# Fitting a three-helix minibinder to a STAS domain

An arginine stands out on the largely helical site of this target, a STAS domain-containing protein from Pseudomonadota, offering both a positive charge and a long aliphatic stem. The binder is an 89-residue miniprotein. All structures and outcomes here are computed, and none has been measured.

Target: MNDLGDRIEVAGAMTLAAAKALLAEGKTFLARADAVFDLAGVTDVDSSGLAVVFGWQREAKRLGKNIRIANPPHNLRSLADVYGVSELLPF

Starting binder: SEEEERRARALFIVAIMLEIIDKFLDEIPKNGPLGKLARELYPKFARIYDEIFDDDADEEEFIKKAKEFIEKYRKLIKLIKKIIKKKKQ

That arginine is R58. Binder helix 1 runs along the target from S47 past A51 and F54 to R58 and K61, helix 2 reaches A19, K20 and L23, and helix 3 meets L88. Substitutions are always in the binder, and each variant is built on and compared with the reference, the best design so far.

## 1. L18E

In helix 1, L18 rests against target R58. With glutamate there the variant ranks far worse, and no reliable binding mode emerges. Although the charges look complementary, the leucine probably supplies nonpolar packing that a carboxylate cannot replace.

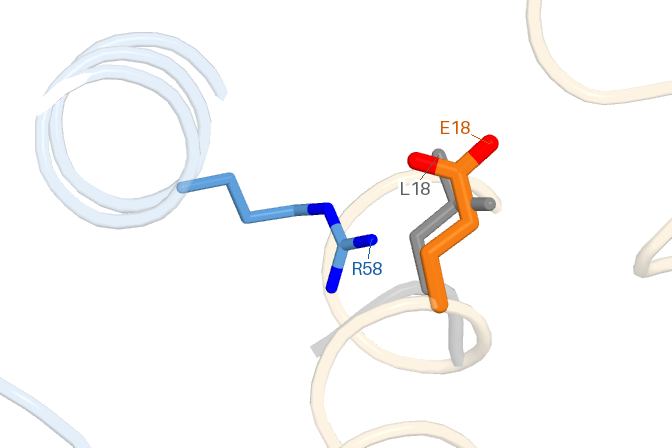
L18E beside target R58, with the old side chain gray, the new one orange and target residues blue. Only one of the repeated predictions is pictured each time, with dashes for its possible hydrogen bonds; the discussion ignores those that don't recur across predictions.

## 2. R9E

R9, in helix 1, only grazes target S47 and Y83. The charge reversal is predicted to be tolerated, without gain, so the reference stands. E9 still brushes S47, suggesting a peripheral position.

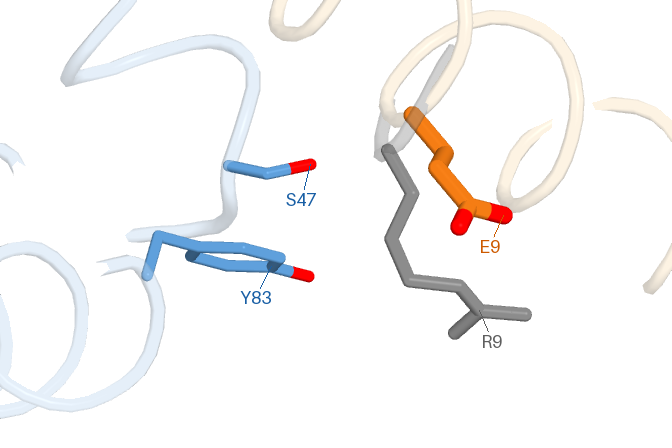
R9E with target S47 and Y83.

## 3. K88P

Near the end of helix 3, K88 lightly touches target E87. Proline leaves the ranking essentially unchanged and is not kept. It makes no lasting contact, and this close to the terminus probably has little helix to disrupt.

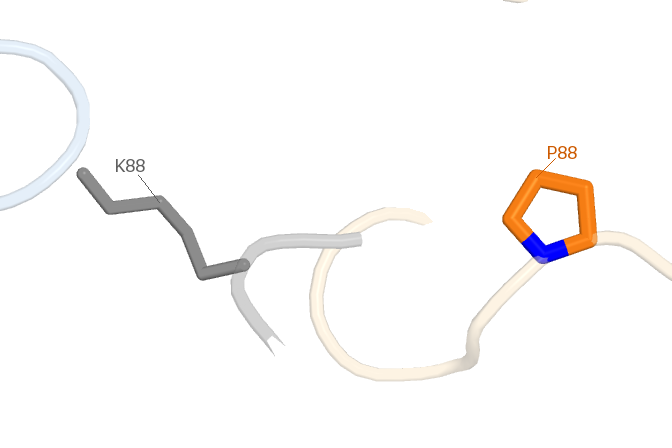
K88P, with the old binder superposed on the new pose and no target residue nearby.

## 4. L11Q+I16P+Y49R

L11 lies against target S48 and A51, and I16 against V85. In helix 2, Y49 covers target L23 and hydrogen-bonds to the A51 backbone. The combination is predicted to be severely damaging, leaving no dependable pose. A mid-helix proline or either more polar replacement could be responsible.

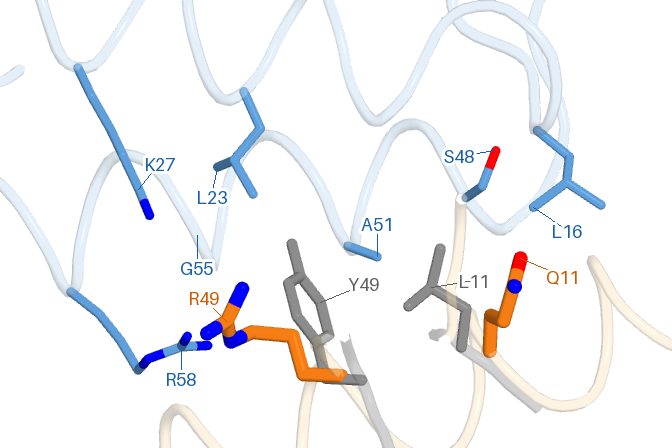
Y49R and L11Q superposed on the earlier pose, near target L16, L23, S48, A51 and G55.

## 5. I52L

I52, in helix 2, has no persistent target contact. The leucine variant ranks better and becomes the reference. L52 makes none either, so the cause may be internal packing or leucine's greater helix propensity.

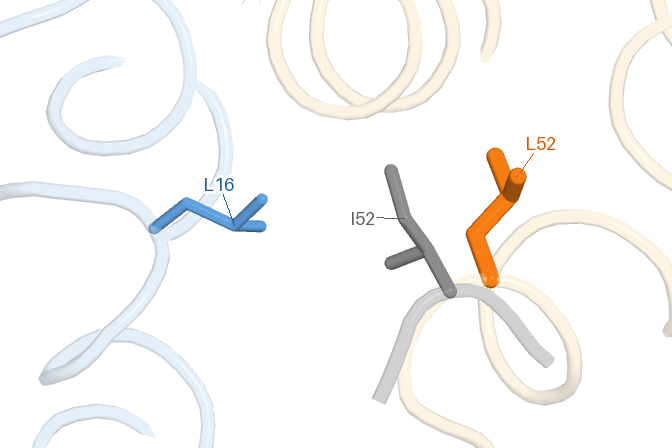
I52L near target L16.

## 6. G35T

G35 also sits in helix 2, clear of the target. Threonine is computed to be favorable and is carried forward. It stays off the interface, while binder K88 loses its packing against target E87; the contacts do not explain the gain.

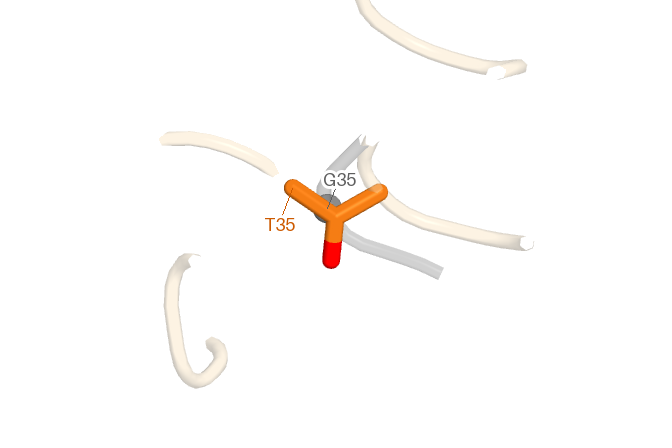
G35T, with no target residue close enough to show.

## 7. L11V+F12G+E19A

All three side chains shrink in helix 1. L11 contacts target S48 and A51, F12 covers S47, L50 and Y83, and E19 lies on F54 and L88 while hydrogen-bonding to Q57. The modelled interface improves greatly, making this the new reference.

V11 keeps target S48, G12 skims S47 and A51, and A19 keeps F54. Binder A8, I13 and I16 pick up target D46, Y83 and L50, respectively, although a few contacts go, including A15 with target F54. Less bulk may let the helix seat more closely, but no single substitution can be credited.

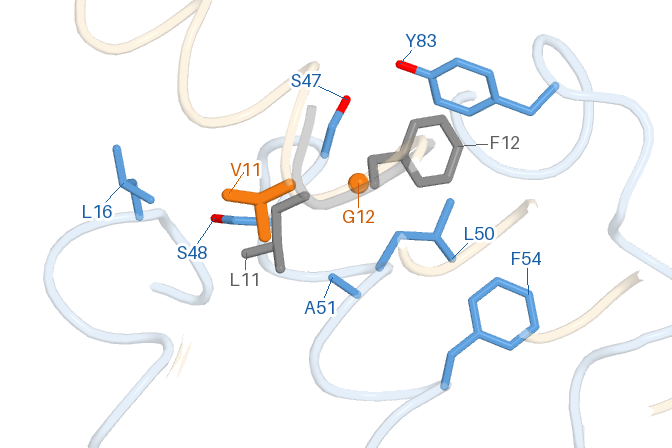
F12G and L11V among target S47, S48, L50, A51, F54 and Y83.

## 8. D55L

The loop residue D55 makes glancing contact with target K20. Leucine is computed to be unfavorable and is dropped. L55 reaches target L16, but binder A8, I16 and I20 lose target D46, L50 and V85. Helix 1 gains other contacts, so it appears to shift into a poorer fit.

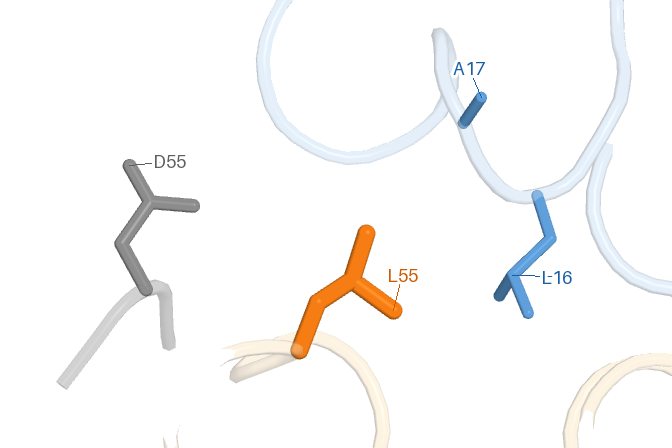
D55L near target L16 and A17, with the old binder superposed on the new pose.

## 9. A46L

A46, in helix 2, sits just within reach of target R58. The modelled interface deteriorates sharply with leucine. L46 now presses on R58, while binder L18 loses it and A8 and I20 lose target D46 and V85. The extra bulk seems to compete with L18 for the arginine.

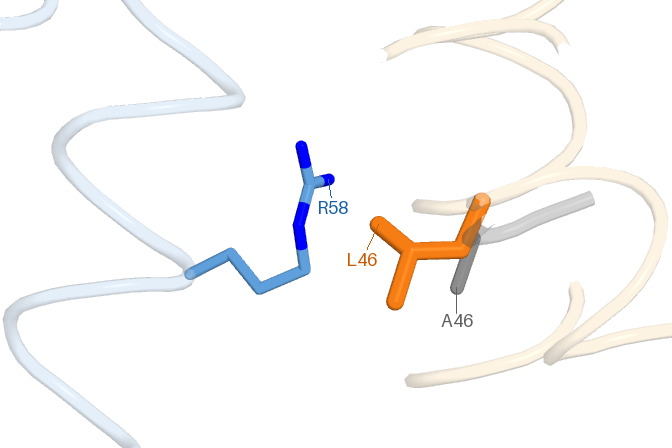
A46L beside target R58.

## 10. I16V

Binder I16 nestles among target L50, F54, Y83 and V85. Valine ranks about level with the reference and is not adopted. It retains Y83 and V85 but no longer reaches L50 or F54, apparently at little cost.

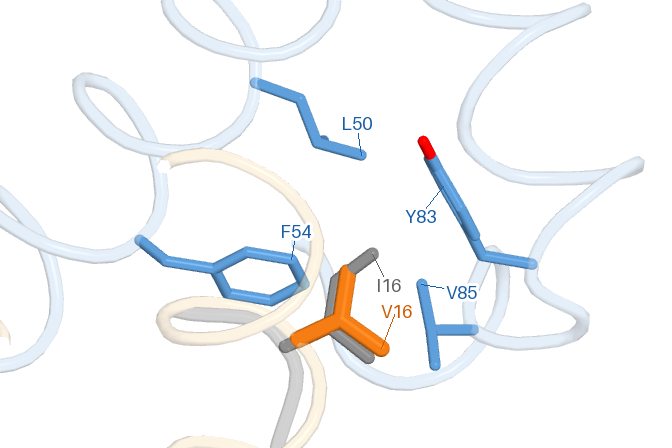
I16V against target L50, F54, Y83 and V85.

## 11. D50M+E59L+K81E

D50 forms a salt bridge with target R58, E59 is off the interface, and K81 hydrogen-bonds to the target's Y83 backbone. Together the substitutions rank far worse. M50 and L59 make no stable contact, E81 merely brushes target G84, and binder K85 loses its hydrogen bond to the G84 backbone. The missing polar links are plausible causes, though their effects cannot be separated.

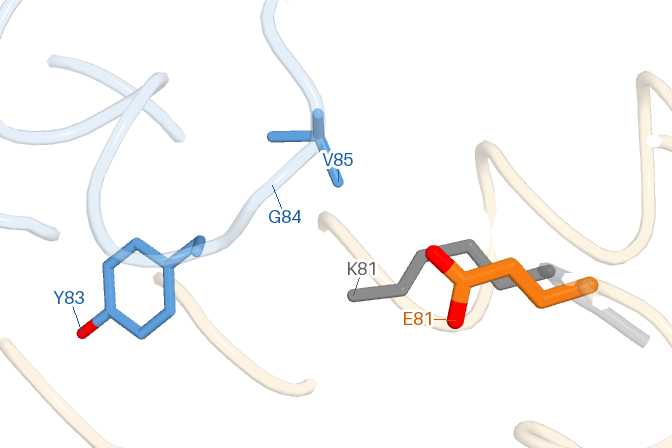
K81E near target Y83, G84 and V85.

## 12. E27Q

E27, in helix 1, does not engage the target. Removing its charge is computed to be neutral, and the reference is unchanged. Q27 likewise stays out of contact.

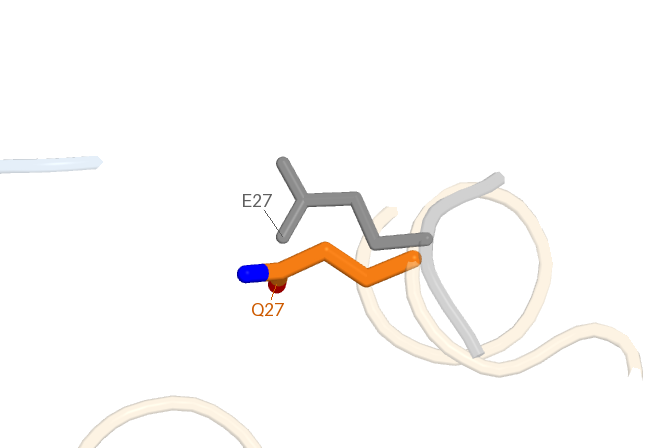
E27Q, with no target residue in range.

## 13. A15G+D55L+K88P

A15 sits against target A51, while D55 and K88 graze target K20 and E87. This set is predicted to be highly damaging. G15 only skims target A51 and F54, L55 and P88 make no steady contact, and binder Y49 and D50 lose target G55 and R58. Glycine may loosen both packing and helix, but D55L is unfavorable even alone, so A15G cannot take all the blame.

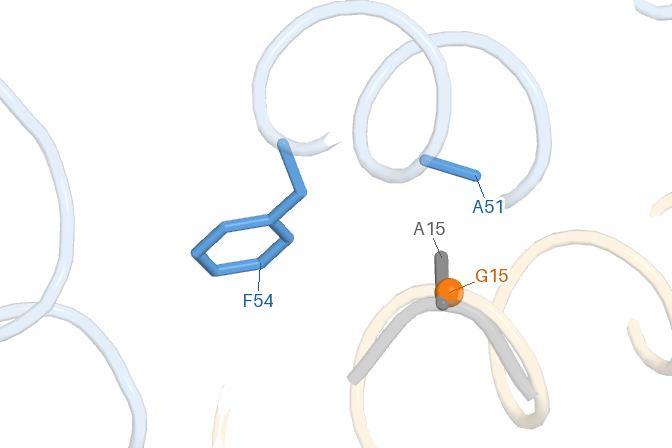
A15G facing target A51 and F54.

## 14. E4M+L18M+D56S

E4 brushes target L16, L18 lies along R58, and the loop residue D56 has no target partner. The variant ranks worse. M4 packs against target L16 and A17, and M18 keeps R58, but binder A8, I20 and Y49 lose target D46, V85 and G55. As with D55L, new hydrophobic contact at L16 accompanies rearrangement elsewhere, though no one substitution is isolated here.

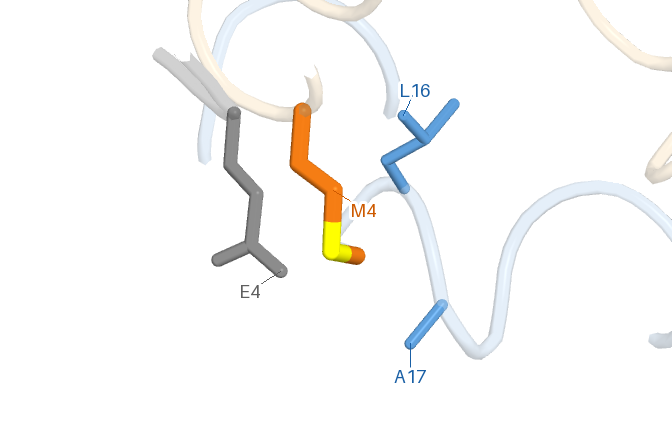
E4M beside target L16 and A17.

## 15. A15W

The methyl of A15 meets target A51. With tryptophan, the modelled interface deteriorates badly. W15 spreads over target A19, A51 and V52, but binder V11 and I16 lose target S48 and V85, and Y49 loses its hydrogen bond to the A51 backbone. The indole probably wedges the partners apart.

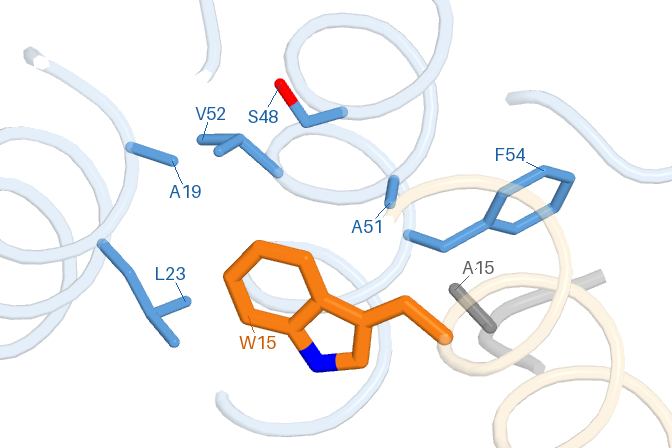
A15W among target A19, L23, S48, A51, V52 and F54.

## 16. D22E

D22, in helix 1, makes a salt bridge with target K61. Lengthening it by a methylene is computed to be strongly unfavorable. Yet E22 keeps the bridge and adds packing on K61, and binder D55 gains a bridge to target K20. These contacts offer no explanation for the drop.

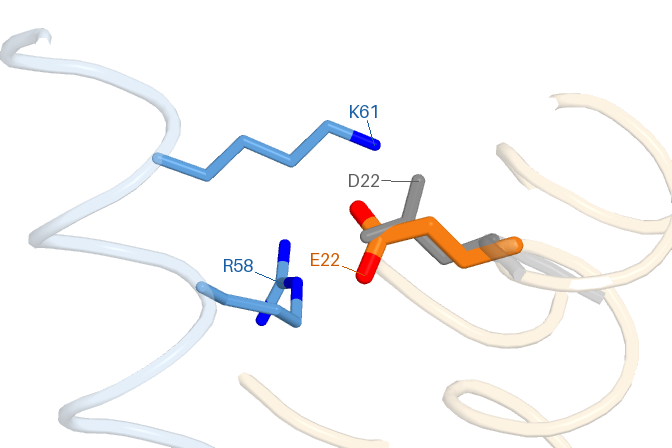
D22E with target R58 and K61.

## 17. F53T

From helix 2, F53 spans target A19, K20, L23, A51 and V52. Threonine ranks worse. It retains only L23, presumably because a small polar side chain cannot cover this broad, mostly nonpolar patch.

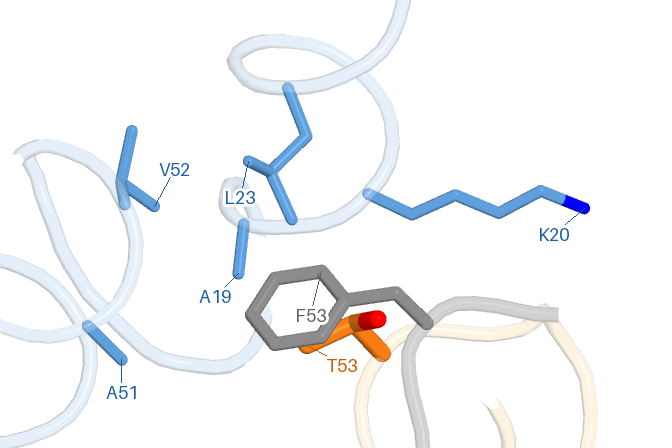
F53T over target A19, K20, L23, A51 and V52.

## 18. D55E

D55 lies at the edge of target K20. Glutamate is predicted to be tolerated but brings no advantage, so it is not kept. The light contact persists. Set beside D55L, this suggests the loop prefers a polar or acidic residue, with length mattering little.

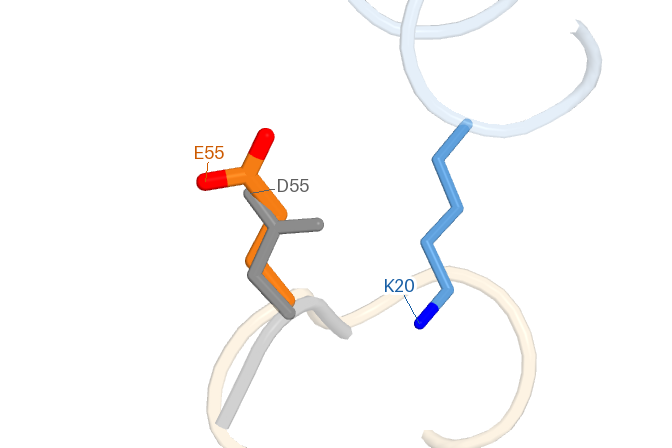
D55E near target K20.

## 19. I16V+E59F+K86E

I16 contacts target L50, F54, Y83 and V85, whereas E59 and K86, in helix 3, have no steady partners. The variant ranks far worse. V16 again keeps Y83 and V85, the other two remain out of contact, and binder Y49 loses target G55. Since I16V alone is tolerated, the cause probably involves helix 3, perhaps through the binder's own fold.

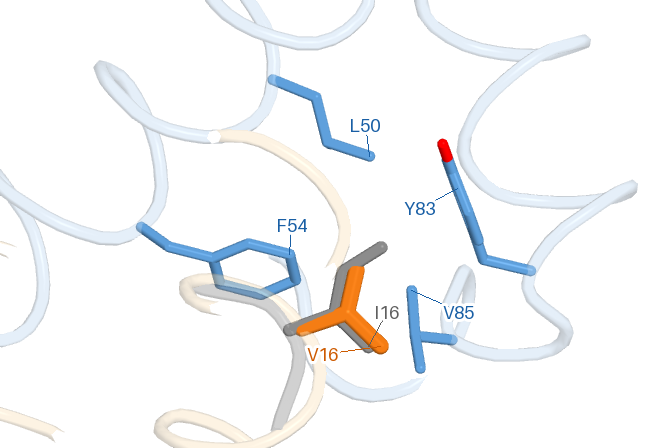
I16V beside target L50, F54, Y83 and V85.

## The resulting design

The best design is variant 7, carrying L11V+F12G+E19A+G35T+I52L. It ranks far better than the start, and its interface is predicted with confidence.

Final binder: SEEEERRARAVGIVAIMLAIIDKFLDEIPKNGPLTKLARELYPKFARIYDELFDDDADEEEFIKKAKEFIEKYRKLIKLIKKIIKKKKQ

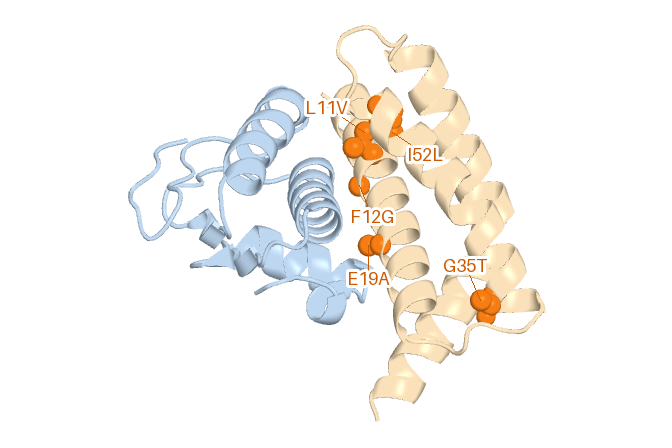
The final complex, with the target pale blue, the binder pale orange and substituted side chains as orange spheres.

## What this target wants

The predictions favor a helix 1 with small side chains facing the target from S47 to F54: V11, G12 and A19 as a set, with alanine at 15. Binder position 16 suits a branched aliphatic residue, isoleucine or valine, against target Y83 and V85. From helix 2, aromatic F53 covers the patch around target A19 and V52, while Y49 lies on L23 and hydrogen-bonds to the backbone of A51 and G55.

Around target R58, the favored arrangement is leucine at binder 18 and a small residue at 46, with D50 and Y42 as polar partners. Binder D22 and D26 pair with target K61, and K81 and K85 reach the backbone at target Y83 and G84, though of these only D22 is tested alone.

The models argue against glutamate at binder 18 or 22, bulk at 15 or 46, threonine at 53 and leucine at 55. Added contact at one spot repeatedly fails to raise the ranking, so the predicted fit of the whole binder is the better guide.